User: The target is a putative conjugal transfer protein from an unclassified Marinobacter, possibly just one domain of it.

Target sequence: MLKTVTTALLMFTSMHVSADYPDCASEAAAEYSVPDKVFHALVLEAQANWEGKRNHHGPMGLYDLIIPIAADGVDAPESAVRSDPCVNYQAAAWWLMNQAGGNERDIWDAVATYYHGHKERDSYPMRDRVRAIYEQL

Starting nanobody: QVQLQESGGGLVQAGGSLRLSCAASGTTERFYFTGWYRQAPGKERELVAGIFSDGRKYYADSVKSRFTISRDNAKNTVYLQMNSLKPEDTAVYYCAAYFGPSGEDVYWGQGTQVTVSS

In silico complex, binder last:
Amino acid sequence: MLKTVTTALLMFTSMHVSADYPDCASEAAAEYSVPDKVFHALVLEAQANWEGKRNHHGPMGLYDLIIPIAADGVDAPESAVRSDPCVNYQAAAWWLMNQAGGNERDIWDAVATYYHGHKERDSYPMRDRVRAIYEQL
Amino acid sequence: QVQLQESGGGLVQAGGSLRLSCAASGTTERFYFTGWYRQAPGKERELVAGIFSDGRKYYADSVKSRFTISRDNAKNTVYLQMNSLKPEDTAVYYCAAYFGPSGEDVYWGQGTQVTVSS
């Protein structure tokens, strides 16, 4: 019984814990004034659902079509945004704060815009996933 | 059912102008971003210009000051005014639009050829 309970807790815990949060991700959050715990949750969501997805690049899984805009925003080559993990984190942080409006609005509204844009919706599942991760950190 | 239809391409001499149009149908929702991409033979597709739902605009360095993007919300149409055209602007130009930056609802036009002769 104790082993079974421990195994279930470990499986549940591993379902909520994913890849590490490297120093350059925290530095990118600081550079663009993202609350560190919010950016940590964004990184974990990206590693679970966006990294490695077709037409998505780097640890944040940045979508192909936004890469030129994000590269301009962080003053880096597009190739660096795609292939350098630390530049990829910078681009995501910049996008959240400057393009999705994190500097001007509630951070959770910015996270919603980061994934969903401005489309009127009945729900914001990717914002909600990030918020759930945030609450468990 | 969302469709994007490009028009306005053609053959033009260097220094000339063209106006591209991207008309959207099949939706009443405003796109988060509408952009013009181009691809020359043997080259990768590149973003040239775009306009966000809030009116902010993007231009690639290679086209700044020569190209102007605009939107007519009543016609659900985005325009690219291309002035002072150069032979290196020769490409197929594609309109693309999406409702959010995550890339799950992206729509593409069929492309329109722009050829700039010297």

What is the site like?

Model: Target helices supply hydrophobic side chains, including Leu65, Ile69, Trp95 and Tyr115, while neighbouring loops add His56, Tyr63, His118 and Lys119. All structures and binding outcomes here are computed, not measured. Numbering is sequential along each chain, without an antibody scheme.

User: Is the phenylalanine 33 to tyrosine variant a stronger binder than the starting design?

Model: No, it is predicted to be far weaker. The binder's Phe33, in CDR1, rests against target Ile69. The added hydroxyl may suit that greasy spot poorly, but the variant has no reliable pose, so the cause is uncertain.

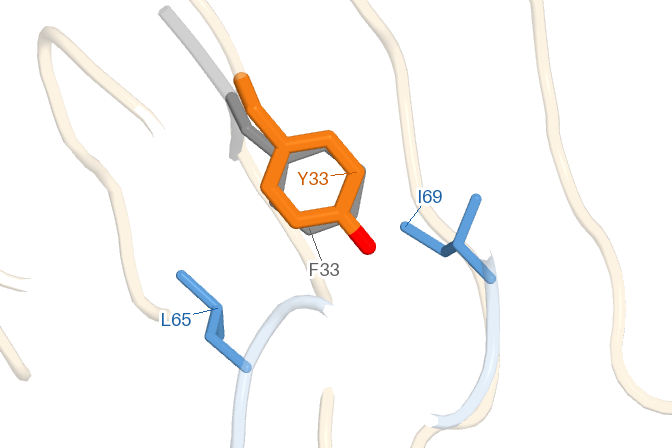
Phenylalanine 33 to tyrosine near target Leu65 and Ile69, with the old side chain gray, the new one orange and target residues blue. Only one of the repeated predictions is pictured each time, with dashes for its possible hydrogen bonds; the text counts only contacts that most of the models share.

User: Does tyrosine 58 to valine leave the target bound more firmly?

Model: No, less firmly, by prediction. In CDR2, the tyrosine reaches target Ile69 and Asp72. Valine keeps only Ile69, so it is probably too short to cover this surface.

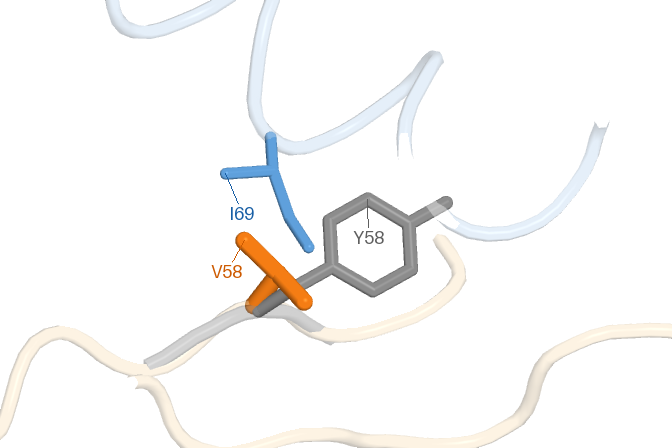
Tyrosine 58 to valine beside target Ile69, with the old binder overlaid on the new pose.

User: Does glutamate 104 to asparagine strengthen binding?

Model: No, predicted binding gets much weaker. This CDR3 glutamate has no consistent target contact, and the variant cannot be placed with confidence. The lost negative charge might matter, but the contacts offer no explanation.

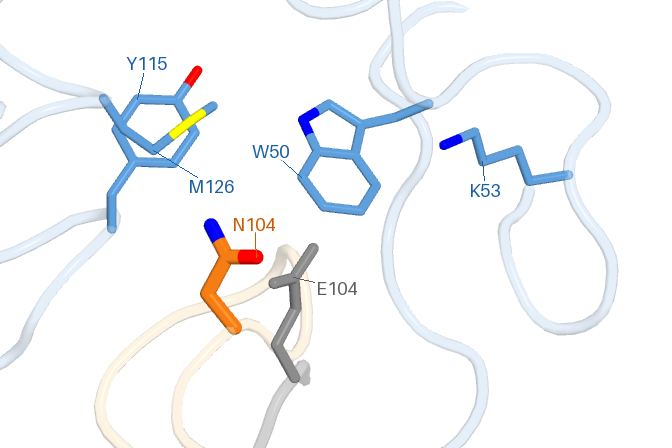
Glutamate 104 to asparagine, with target Trp50, Lys53, Tyr115 and Met126.

User: After arginine 56 to lysine, how well does the nanobody bind?

Model: Probably better, according to the prediction, so this becomes the running best. The CDR2 arginine hydrogen-bonds to the target backbone at Asn98 and Gln99. Lysine keeps the positive charge but only the Asn98 bond, so the contacts don't account for the gain.

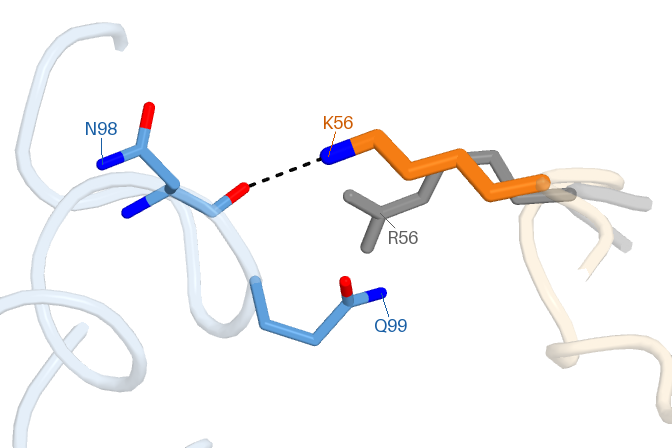
Arginine 56 to lysine beside target Asn98 and Gln99.

User: With Lys56 in place, would phenylalanine 33 to tyrosine be preferred over the running best?

Model: No, the running best is predicted to bind better. Tyrosine still lies against target Ile69, but the binder's neighbouring Tyr32 loses contact with target Trp95. Accommodating the hydroxyl may disturb CDR1.

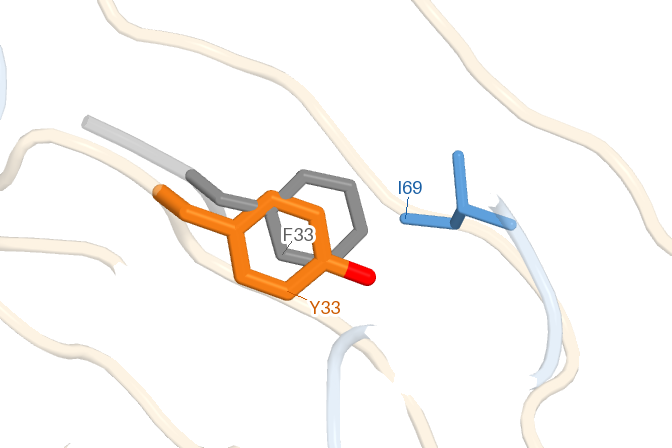
Phenylalanine 33 to tyrosine beside target Ile69.

User: Is the tyrosine 98 to glutamate variant a stronger binder?

Model: No, it is computed to be far weaker. The CDR3 tyrosine sits against target Leu65 and Ile66, whereas glutamate only grazes Tyr63 and Leu65. A charged group is probably a poor match for this hydrophobic patch.

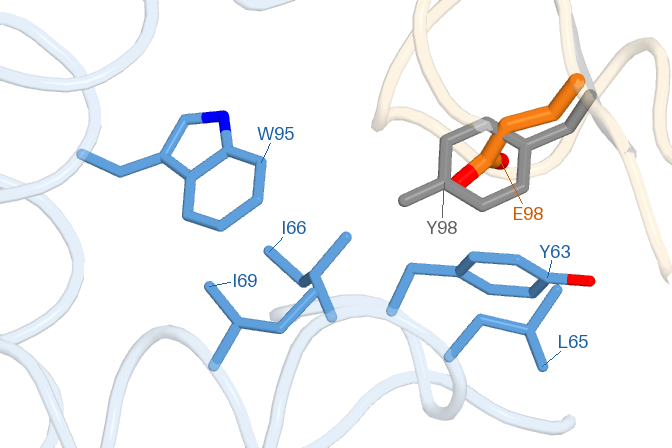
Tyrosine 98 to glutamate, with target Tyr63, Leu65, Ile66, Ile69 and Trp95.

User: I'm curious whether glycine 103 to histidine gives a firmer hold.

Model: No, the predicted hold is much looser. The CDR3 glycine just brushes target Tyr63. Histidine presses against it, but the backbone of binder Ser102 loses its hydrogen bond to target His56, suggesting that the new contact displaces the loop.

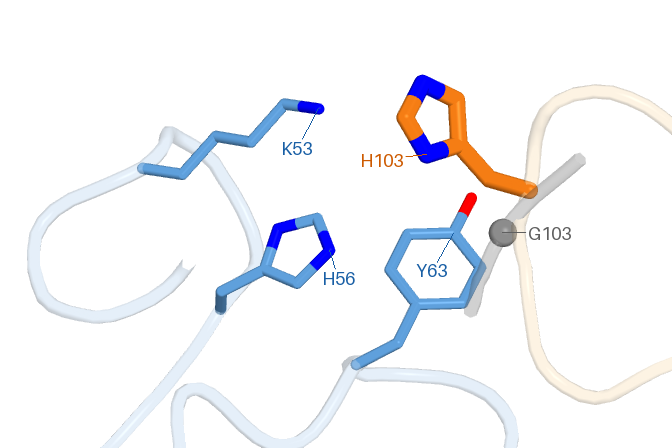
Glycine 103 to histidine near target Lys53, His56 and Tyr63.

User: Does glycine 100 to serine strengthen binding?

Model: Yes, predicted binding strengthens, and the swap joins Lys56 in the running best. Glycine in this CDR3 position only skims target Tyr115, His116 and Gly117. Serine hydrogen-bonds to the Tyr115 backbone and nestles against His116, while binder Ser53 and Asp54 gain contacts with target His118. A small polar side chain seems to fill unused space.

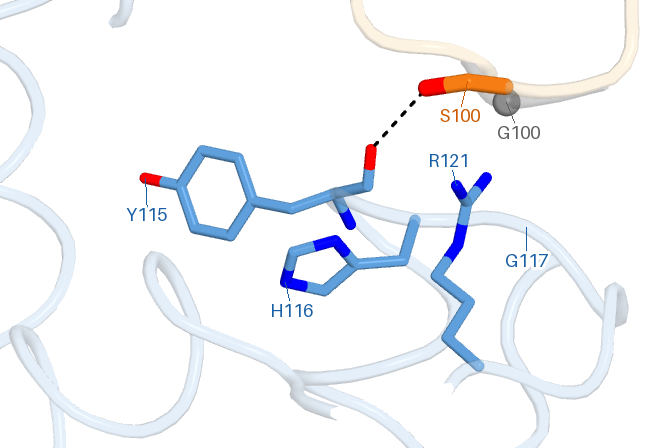
Glycine 100 to serine, with target Tyr115, His116, Gly117 and Arg121.

User: How well does it bind after proline 101 to tyrosine?

Model: Far less well, the prediction says. The CDR3 proline fits against target Trp95, Tyr114 and Tyr115. Tyrosine gives up Trp95 but adds Leu62 and hydrogen bonds to His56, Met60, Gly61 and Tyr115. Elsewhere, binder Ser100 loses its bond to target Tyr115, and binder Glu29 its salt bridge to target Lys119. Proline's compact, rigid ring may preserve a loop shape worth more than the added contacts.

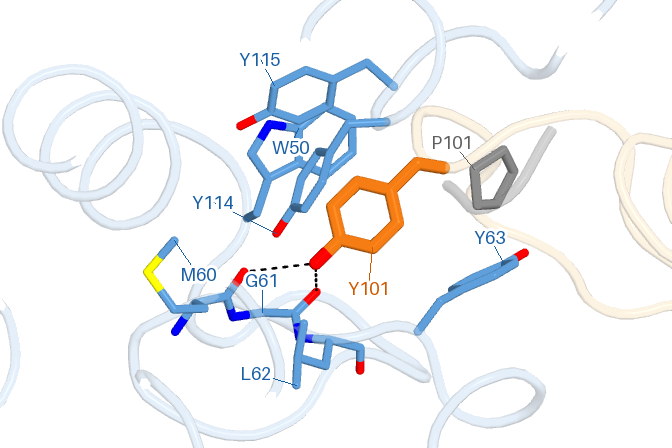
Proline 101 to tyrosine among target Met60, Gly61, Leu62, Tyr114 and Tyr115.

User: Would tyrosine 98 to methionine be preferred over the running best?

Model: Yes, it is predicted to bind better and is carried forward. Tyrosine at this step contacts target Leu65, while methionine reaches both Leu65 and Tyr63. Flexible and, unlike glutamate, nonpolar, it may mould to the patch more closely. Binder Tyr37 gains a hydrogen bond to the target's Leu65 backbone, and binder Tyr58 reaches target Pro68, though a few contacts go, including Ser100's bond to target Tyr115.

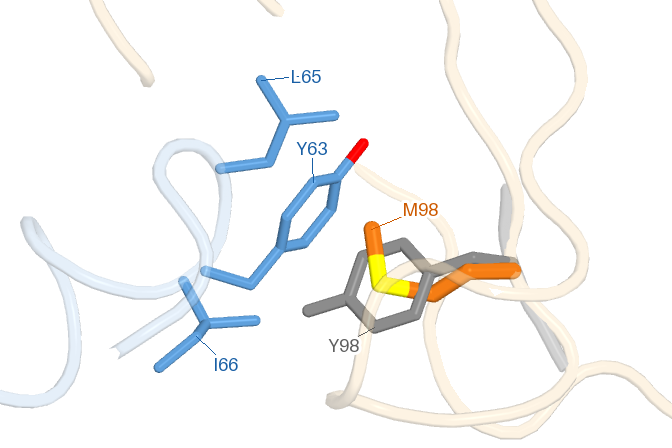
Tyrosine 98 to methionine near target Tyr63, Leu65 and Ile66.

User: Is the glutamate 104 to aspartate variant a stronger binder?

Model: No, it is predicted to be equivalent, so glutamate stays. Glutamate now grazes target Arg121 and Met126, and aspartate grazes Lys53. Given the asparagine result, negative charge near these basic residues may matter more than length.

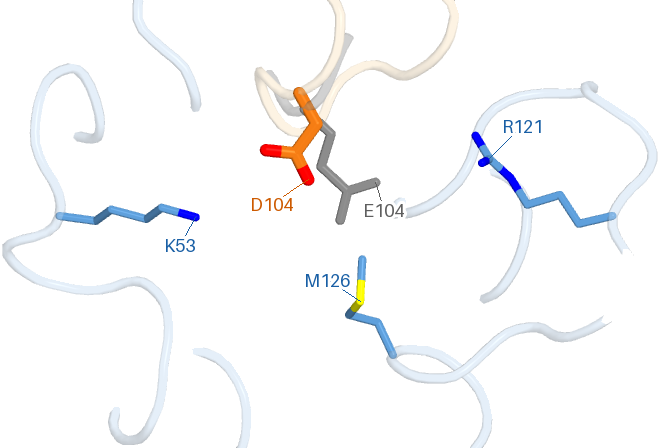
Glutamate 104 to aspartate, with target Lys53, Arg121 and Met126.

User: Does valine 106 to leucine leave the target bound more firmly?

Model: No, less firmly in the model. The CDR3 valine leans on target Tyr63, while leucine moves to Leu65. Binder Tyr37, Met98 and Trp108 already cover Leu65, so this may trade a useful contact for a redundant one.

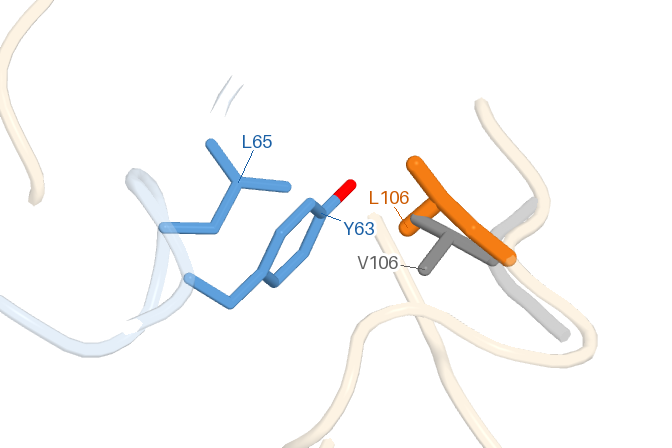
Valine 106 to leucine near target Tyr63 and Leu65.

User: Does tyrosine 32 to leucine strengthen binding?

Model: No, computed binding gets far weaker. The CDR1 tyrosine spans target Trp95, Gly117 and His118. Leucine hardly reaches His118, and binder Glu29 loses its salt bridge. A broad aromatic side chain seems necessary to bridge the target's helix and loop.

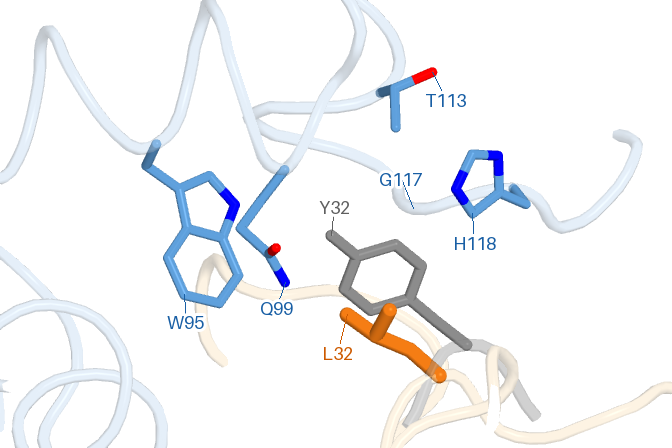
Tyrosine 32 to leucine, with target Trp95, Gly117 and His118.

User: After serine 53 to threonine, how well does it bind?

Model: About as well as before, by prediction, so serine remains. In CDR2, threonine turns a glancing contact with target His118 into a close one, and binder Tyr32 gains a hydrogen bond to target Trp95. Binder Lys56 loses its bond to target Asn98, so the changes may cancel.

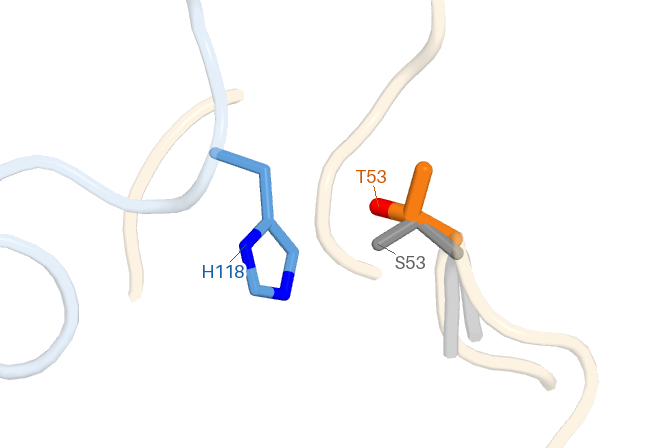
Serine 53 to threonine beside target His118.

User: Would lysine 56 to threonine be preferred over the running best?

Model: No, neither is predicted to bind better, and lysine stays. Threonine drops the bond to the target's Asn98 backbone and makes no lasting contact. That bond apparently adds little, so lysine's earlier gain may have more to do with removing arginine.

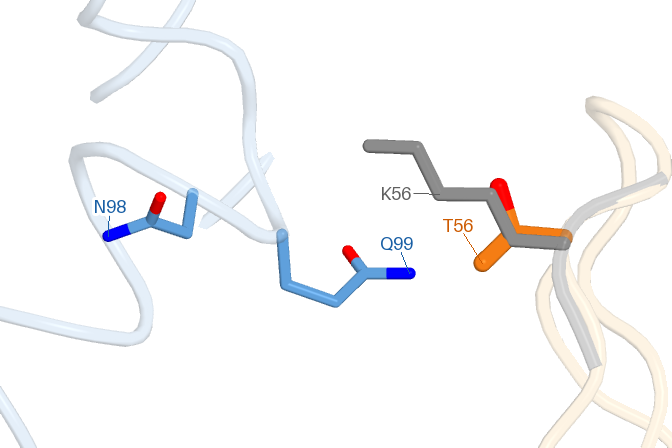
Lysine 56 to threonine near target Asn98 and Gln99.

User: Is the phenylalanine 52 to valine variant a stronger binder?

Model: No, it is expected to be far weaker. The CDR2 ring lies against target Ile69, Trp95 and Gln99. Valine keeps only a faint touch on Gln99, probably leaving a hydrophobic gap, and binder Glu29 again loses its salt bridge.

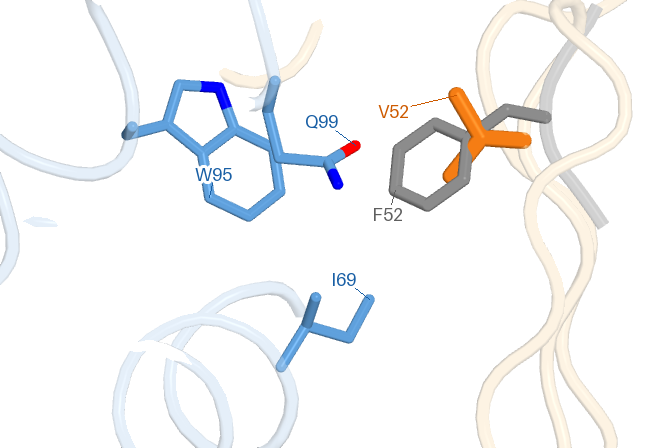
Phenylalanine 52 to valine, with target Ile69, Trp95 and Gln99.

User: Does glycine 103 to leucine give a firmer hold?

Model: No, the predicted hold is about equal, so glycine stays. Leucine trades glycine's light touch on target Tyr63 for contact with Met126. The loop's contacts reshuffle: binder Ser100 regains its bond to target Tyr115, Ser102 shifts its bond from Tyr115 to Tyr114, and Val106 leaves target Tyr63. Bulk alone therefore seems not to explain the histidine result.

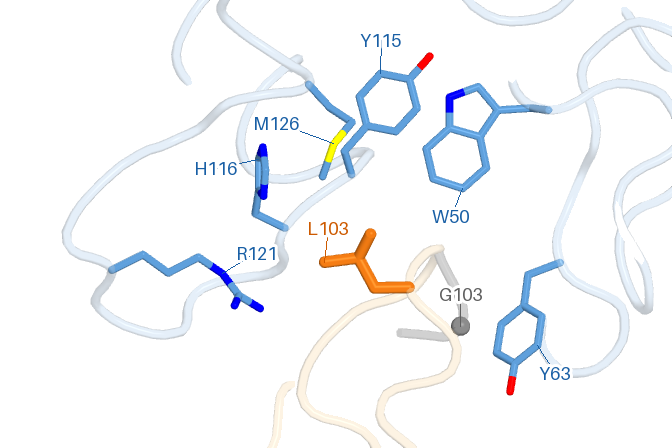
Glycine 103 to leucine, with target Tyr63, Tyr115 and Met126.

User: Which design is best overall, and what does this target want?

Model: The best combines arginine 56 to lysine, glycine 100 to serine and tyrosine 98 to methionine. It is predicted to bind far better than the start, with a confidently modelled interface.

Final nanobody: QVQLQESGGGLVQAGGSLRLSCAASGTTERFYFTGWYRQAPGKERELVAGIFSDGKKYYADSVKSRFTISRDNAKNTVYLQMNSLKPEDTAVYYCAAMFSPSGEDVYWGQGTQVTVSS

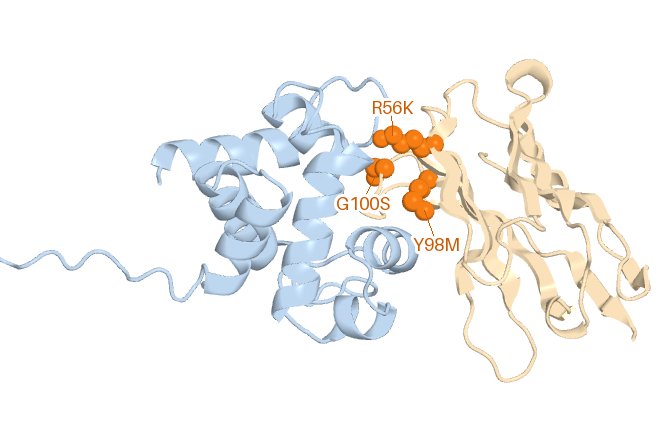
The whole final complex, with the target pale blue, the binder pale orange and side chains that differ from the start as orange spheres.

The predictions favor aromatic rings at binder positions 32, 33, 52 and 58, covering the target surface around Ile69 and Trp95, with phenylalanine preferred at 33. Framework Tyr37, Leu47 and Trp108 also cover target Leu65, Pro68 and Ile69, though no step tests them.

In CDR3, they favor flexible, nonpolar methionine at 98, small polar serine at 100, proline at 101, an acidic residue at 104 and valine at 106. Binder Ser102, also untested, links target Trp50, His56 and Tyr115. Positions 53 and 56 each tolerate threonine.

They argue against shrinking the aromatics, placing negative charge beside target Leu65, or introducing rings at 101 or 103, where new contacts come at the cost of existing hydrogen bonds.